# Fitting a nanobody to Cadherin-23

How does a binder cover a greasy loop while also satisfying the exposed backbone and charged strands beside it? That is the problem posed by this site on a cadherin domain of human Cadherin-23.

Here is the target: NSSEYSVAITELAQVGFALPLFIQVVDKDENLGLNSMFEVYLVGNNSHHFIISPTSVQGKADIRIRVAIPLDYETVDRYDFDLFANESVPDHVGYAKVKITLINENDNRPIF

And here is our starting nanobody: QVQLQESGGGLVQPGGSLRLSCIASGRLSDIIAMGWFRQVPGKERTFVSGIVVENDSPYYVNSVKGRFTISRDRAKNTVYLQMNSLKPEDTAVYYCAAKDQYEESNYWGQGTQVTVSS

Predicted starting complex, target first:
């Protein structure tokens, strides 16, 4: 299954700010007993501008993407990432697209 | 701790409309997003729509864009999902969700059933 998440955030978001995105990793089998282990990671240009947690998941988790460095609309105004969730048994790889658009707050203010 | 209560589900014919409500209570100061997921039996819960708490910016999964509208009444701590042009494929249990800035897990409601069938 493919999913797409899109959100707009201000370029003024501080380092550590969690994106207001709902991303969930869940074991589809819903088996009794041990749940599967997933490795979760983010791929794309400028992915180091963000940090993802948790990156090792058992069963299910809500994934956080946080700002890792100060953002600058004039340098990068949008991000287009692939999010992978690889199960320990390699028959199951989860995938989502994560798109982040920056809002340029300075364009809306008068300059004197 | 956050509590979420959904309402507004029901049975409706294809092409019809429903409005879901989710009332949030408890410690809401760190909540940064609220939204809706849905679940068909035997399948994982999937994202439908979210709203950014800071500025009420909405976002949607592609399959519902143009048909569903998320909105929020800040005074009542209530999030709405207006569902128009409903299709049988929209049949599911709909769950309200809230994302806390610091916690690793989201908060979830109990769900409300939406059934689209002639």
């Amino acid at each position: 299954n493919s999913s797409e998440y899109s959100v707009a955030i201000t370029e003024l978001a501080q380092v550590g700010f969690a994106l207001p995105l709902f991303i969930q990793v869940v074991d589809k089998d819903e088996n009794l007993g041990l749940n599967s282990m997933f490795e979760v990671y983010l791929v794309g240009n400028n992915s180091h501008h963000f940090i993802i947690s948790p990156t090792s998941v058992q069963g299910k988790a809500d994934i956080r993407i946080r700002v890792a460095i100060p953002l600058d609309y004039e340098t990068v105004d949008r991000y287009d990432f692939d999010l992978f969730a690889n199960e320990s048994v390699p028959d199951h790889v989860g995938y989502a697209k994560v798109k982040i658009t920056l809002i340029n707050e300075n364009d809306n203010r008068p300059i004197f | 701790q956050v509590q979420l209560q959904e309402s507004g589900g029901g049975l409706v014919q294809p092409g019809g409309s429903l409005r879901l409500s989710c009332i949030a209570s408890g410690r809401l100061s760190d909540i940064i997003a609220m939204g809706w997921f849905r679940q068909v039996p035997g399948k994982e819960r999937t994202f439908v729509s979210g709203i950014v708490v800071e500025n009420d910016s909405p976002y949607y999964v592609n399959s519902v864009k143009g048909r569903f509208t998320i909105s929020r009444d800040r005074a009542k701590n209530t999030v709405y999902l207006q569902m128009n042009s409903l299709k049988p494929e929209d049949t599911a249990v709909y769950y309200c969700a809230a994302k806390d800035q610091y916690e690793e897990s989201n908060y979830w409601g109990q769900g409300t059933q939406v059934t689209v069938s002639s």

Numbering is sequential along each chain, rather than by an antibody scheme. Every structure and binding outcome we discuss is computed, not measured.

## Gln101Val

We begin in the binder's CDR3 loop, where Gln101 hydrogen-bonds to the backbone of target Ala18 and, through its own backbone, to target Arg66. Valine is predicted to reduce affinity sharply from the start. No reliable pose emerges, perhaps because valine's side chain cannot hydrogen-bond.

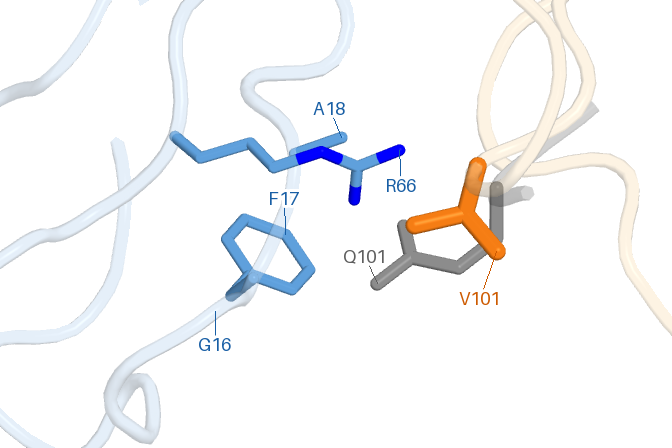
Gln101Val overlaid on the earlier pose near target Ala18 and Arg66, with the old side chain gray, the new orange and target residues blue. Throughout, dashed lines are the polar contacts of just the one model drawn; a bond that most other predictions lack is treated as absent in the text.

## Tyr59Arg

In CDR2, Tyr59 hydrogen-bonds to the backbone of target Pro20 and rests against Leu21. With arginine, the modelled complex appears far less stable. The binder finds no settled position; a positive charge may suit this nonpolar patch poorly.

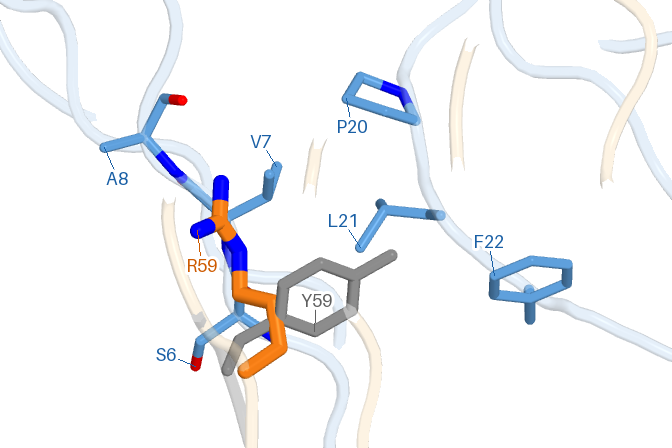
Tyr59Arg overlaid on the earlier pose near target Pro20 and Leu21.

## Ala33Asn and Ala98Val

Ala33 in CDR1 sits against target Pro20 and Phe22, while Ala98 in CDR3 grazes Phe22. This mutant's predicted complex is much looser, with no dependable pose. Burying a polar asparagine could be costly, though the edits are not separated.

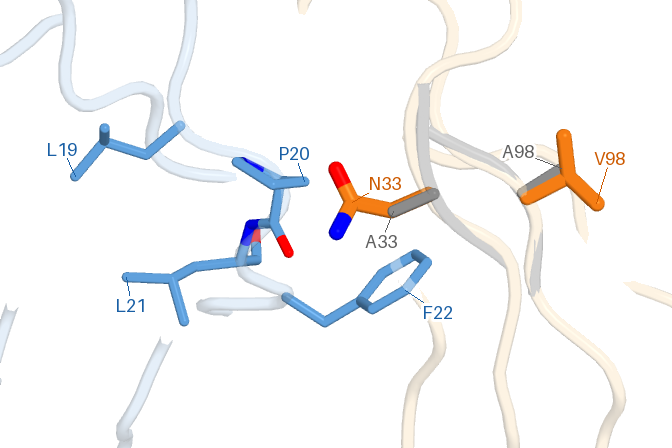
Ala33Asn and Ala98Val overlaid on the earlier pose near target Pro20 and Phe22.

## Ile32Val, Val52Phe and Ser105Lys

Ile32 in CDR1 touches target Ala18 and Pro20, Val52 in CDR2 meets that same proline, and the backbone of Ser105 in CDR3 bonds to target Arg64. Together, the edits severely impair modelled binding. The pose is uncertain; phenylalanine might crowd the proline, or lysine repel the arginine.

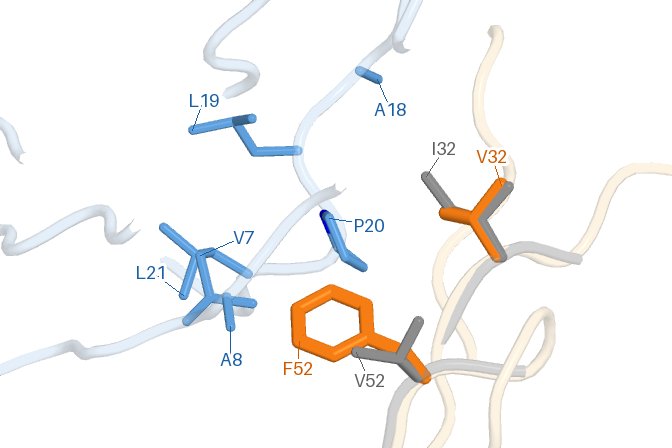
Val52Phe and Ile32Val overlaid on the earlier pose near target Ala18 and Pro20.

## Ile32Thr, Gly35Ile and Ser105Ala

We revisit Ile32 and Ser105, adding Gly35 in CDR1, which skims target Phe22. The prediction is a loss of affinity. The binder sits differently, with Thr32 on target Tyr95, Ile35 on target Val93 and Ala105 brushing target His92. Bulk replacing glycine may disfavor the original fit.

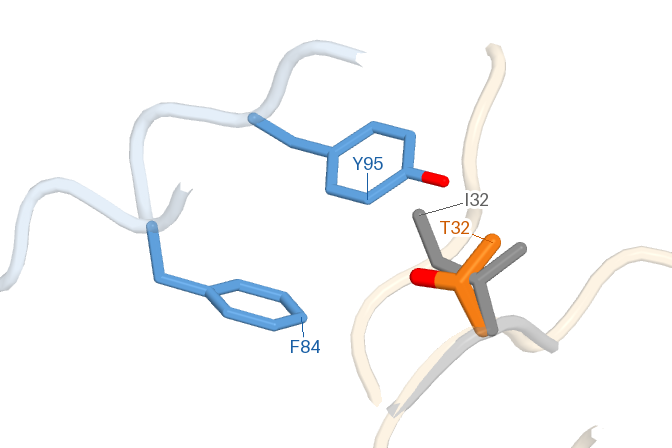
Ile32Thr near target Phe84 and Tyr95, with the old binder overlaid on the new pose.

## Gln101Glu

Back to Gln101, the partner of target Ala18 and Arg66. Glutamate is predicted to reduce affinity. The Arg66 bond survives but the Ala18 bond goes, plausibly because glutamate lacks the amide's hydrogen-bond donor.

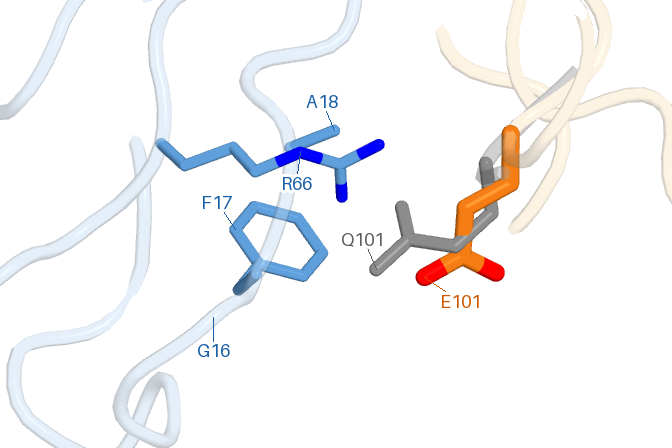
Gln101Glu beside target Ala18 and Arg66.

## Ala98Gly and Ser105Asn

Ala98 lies at the edge of target Phe22, and Ser105 makes its backbone bond to target Arg64. Carrying both edits, the modelled complex appears about as stable as the start, which we keep. Gly98 still grazes Phe22 and Asn105 only brushes Arg64, suggesting that this bond is dispensable.

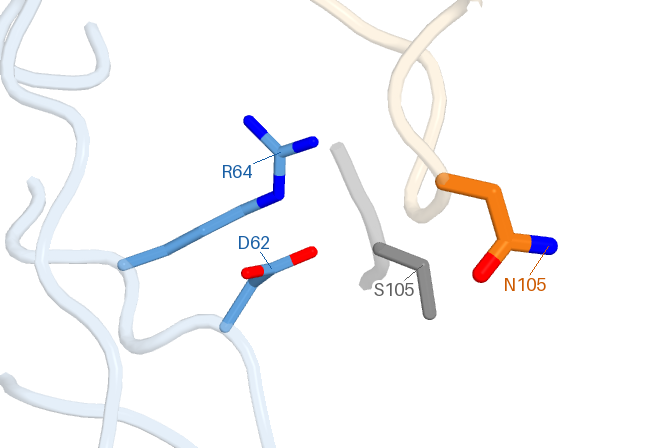
Ser105Asn beside target Asp62 and Arg64.

## Ala98Tyr, Glu103Leu and Glu104Lys

Along with Ala98, two CDR3 acids change: Glu103, whose backbone bonds to target Arg64, and Glu104, lightly touching target Ser53, Pro54, Asp62 and Arg64. The complex is expected to be far looser. No clear pose forms, possibly because tyrosine is too large or the loop turns too positive for the nearby arginine.

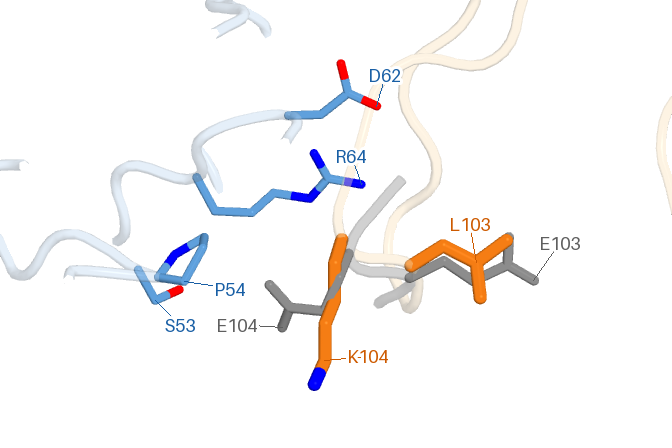
Glu104Lys and Glu103Leu overlaid on the earlier pose near target Asp62 and Arg64.

## Gln101Asn and Glu104Asp

Now Gln101, bonded to target Ala18 and Arg66, and the loosely engaged Glu104 each shorten by one carbon. The pair boosts predicted binding and becomes the best design so far. Asn101 keeps both bonds and adds packing against target Phe17, while Asp104 skims target Asp62, Arg64 and Arg66. The shorter amide may fit more snugly, but either edit could be responsible.

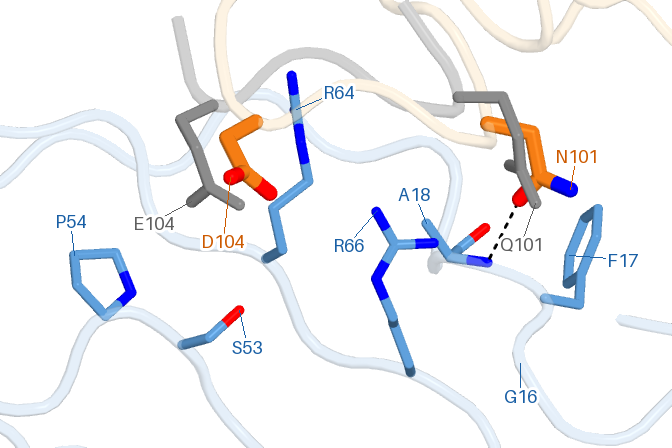
Gln101Asn and Glu104Asp beside target Phe17, Ala18, Arg64 and Arg66.

## Asp100Tyr and Ser105Phe

In this design's CDR3, Asp100 just reaches target Arg64, and Ser105 bonds to it through the backbone. The computed outcome is a large loss of affinity, without a convincing pose. Two aromatic rings may overcrowd the loop, and removing an acid near arginine could also hurt.

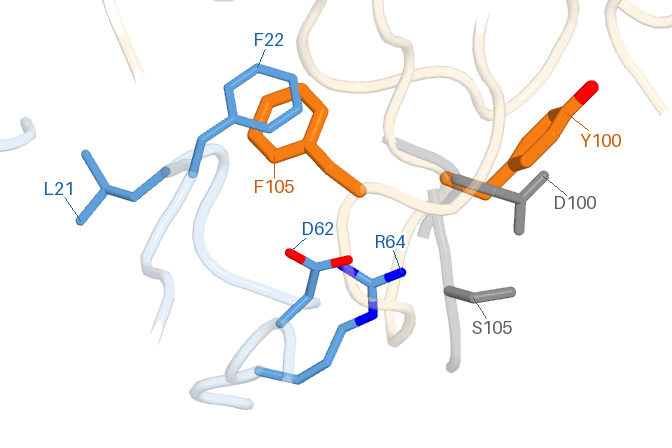
Ser105Phe and Asp100Tyr overlaid on the earlier pose near target Asp62 and Arg64.

## Ile32Val and Ala98Val

Ile32 leans on target Ala18 and Pro20, and Ala98 grazes target Phe22. The two valines are predicted to preserve affinity, and are not carried forward. Val32 trades Ala18 for target Phe17, Val98 stays peripheral, and binder Asp100 regains a backbone bond to target Arg64. Tolerance of Val98 points to Ala33Asn as the likelier cause of that earlier loss.

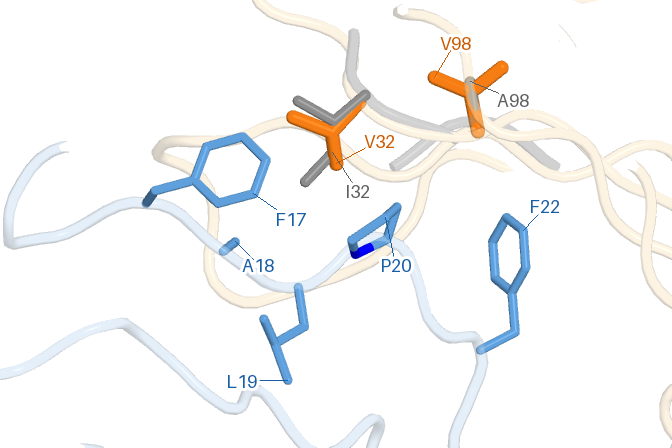
Ile32Val and Ala98Val beside target Phe17, Pro20 and Phe22.

## Ile32Val, Asp56Asn and Lys99Ile

Ile32 sits as before, and Asp56 in CDR2 has no lasting contact. Lys99 in CDR3 lies against target Pro20, Leu21, Phe22 and the similarly charged Arg64, and bonds to Leu21's backbone. This mutant's modelled complex appears more stable, so we keep all three edits.

Val32 touches target Phe17 and Pro20, and Asn56 remains free. Ile99 retains the packing while shedding the hydrogen bond and the charge. Elsewhere, binder Asp104 gains a salt bridge to target Arg66, and binder Phe37 meets target Gln24. Relief of repulsion is a plausible explanation, although Lys99Ile is not tested alone.

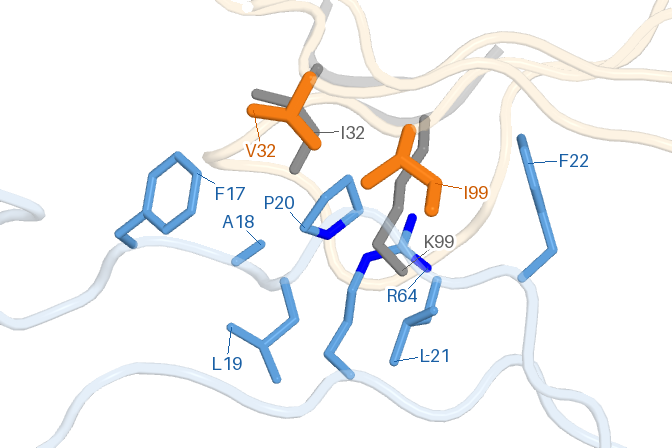
Lys99Ile and Ile32Val beside target Phe17, Pro20, Phe22 and Arg64.

## Gly35Phe and Ala98Phe

Both small binder residues make only glancing contact with target Phe22. The predicted complex is far looser than with the best design so far. No trustworthy pose remains, which suggests too little room for both rings.

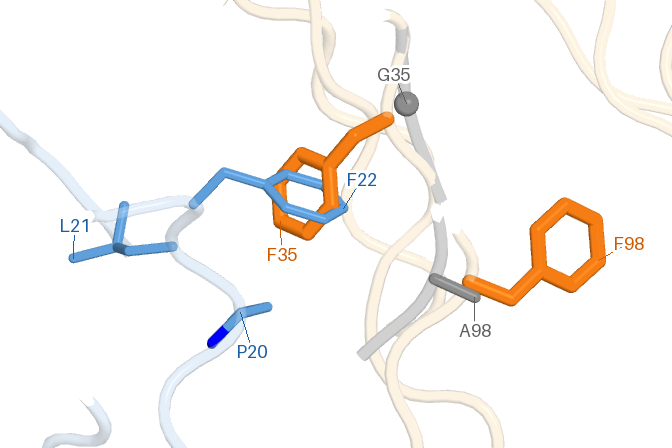
Gly35Phe and Ala98Phe overlaid on the earlier pose near target Phe22.

## Val32Ile, Asn101Gln and Ser105His

Val32 and Asn101 both touch target Phe17, and Ser105 holds target Arg64 by a backbone bond. Swapped in together, these edits impair computed binding. Yet Ile32 returns to target Ala18, Gln101 adds a bond to target Gly16, His105 keeps the Arg64 bond, and binder Tyr59 gains one to target Phe22. The contacts do not explain this loss.

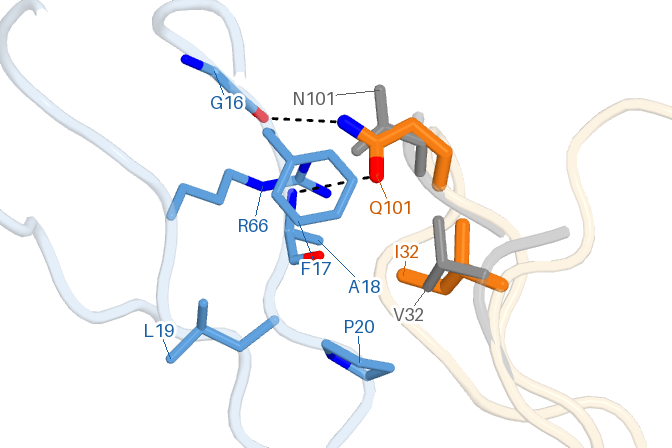
Asn101Gln and Val32Ile beside target Gly16, Phe17 and Ala18.

## Ile99Met, Glu103Gln and Asn106Trp

Ile99 covers the target's greasy loop, and Glu103's backbone bonds to target Arg64 and Arg66. Asn106, also in CDR3, touches target Phe22 and hydrogen-bonds to Asp62 and Arg64. The prediction is a steep loss of affinity, with the pose unresolved. Tryptophan may disrupt asparagine's polar network, though the other edits could contribute.

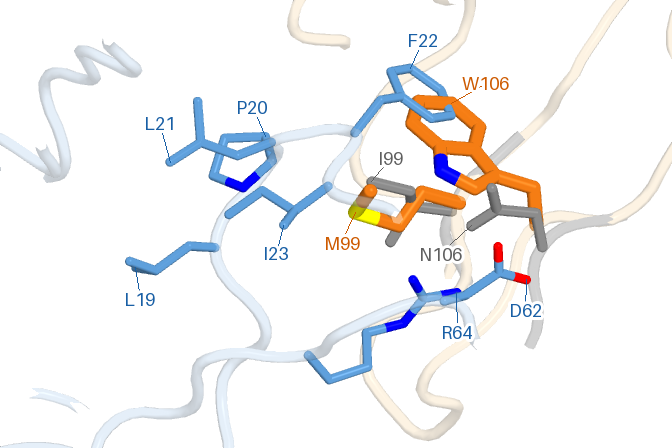
Ile99Met and Asn106Trp overlaid on the earlier pose near target Phe22, Asp62 and Arg64.

## Tyr59Val

Tyr59 still bonds to the backbone of target Pro20 and rests on Leu21. Valine is predicted to enhance affinity, and we carry it forward. Val59 makes no persistent target contact, so contacts alone cannot explain the gain. It does suggest that arginine's earlier trouble comes from its own charge or shape, rather than from losing tyrosine.

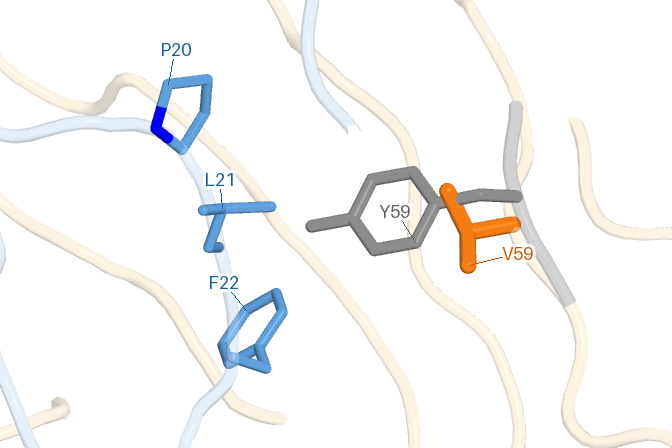
Tyr59Val beside target Pro20, Leu21 and Phe22.

## Asp104Thr

Asp104 forms a salt bridge with target Arg66. With threonine, the modelled complex appears about as stable as the best design so far, so aspartate stays. Thr104 merely brushes target Asp62 and Arg64, implying that the bridge adds little net benefit.

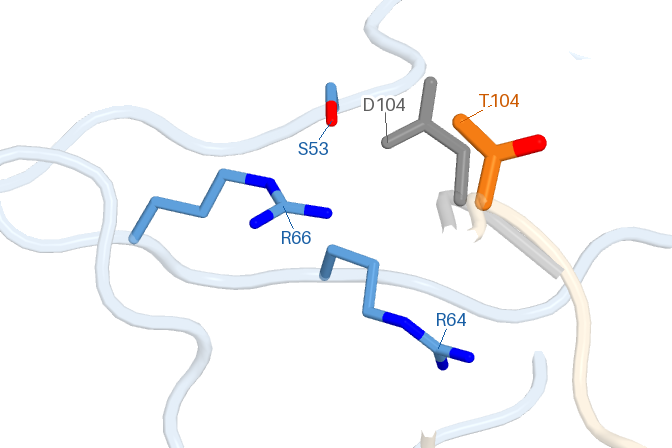
Asp104Thr beside target Ser53, Arg64 and Arg66.

## What this target asks of a binder

The overall best design carries Ile32Val, Asp56Asn, Tyr59Val, Lys99Ile, Gln101Asn and Glu104Asp. Its interface is confidently modelled, and it is predicted to bind far better than the start.

Its sequence is: QVQLQESGGGLVQPGGSLRLSCIASGRLSDIVAMGWFRQVPGKERTFVSGIVVENNSPVYVNSVKGRFTISRDRAKNTVYLQMNSLKPEDTAVYYCAAIDNYEDSNYWGQGTQVTVSS

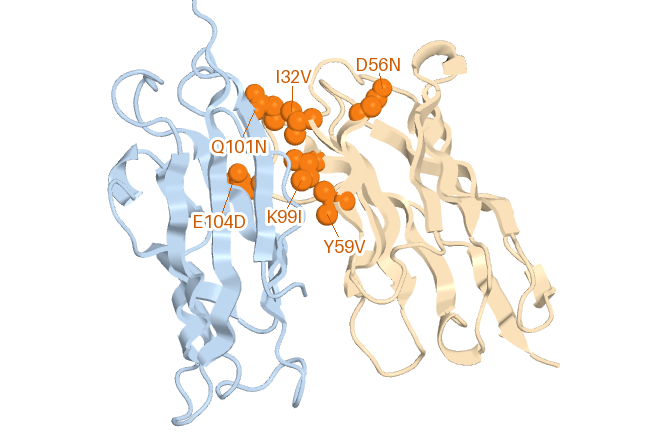
The whole final complex, with the target pale blue, the binder pale orange and side chains that differ from the start as orange spheres.

The predictions favor a nonpolar surface against the target loop from Phe17 to Phe22. The binder supplies it with compact Val32, Ala33, Val52 and Ala97, framework Phe37 and Phe47, and uncharged Ile99. At binder position 59, they prefer valine to tyrosine and strongly disfavor arginine.

Beside that surface, they favor hydrogen bonding from CDR3: a neutral amide at 101 for the backbone of target Ala18, Asn106 for target Asp62 and Arg64, and backbone bonds to target Arg64 and Arg66. The salt bridge from binder position 104 appears optional.

They argue against valine or glutamate at binder position 101. More tentatively, since these edits come in groups, they discourage polarity at 33, bulk at 35 and 52, large rings at 98, 100, 105 and 106, and positive charge facing the target's arginines.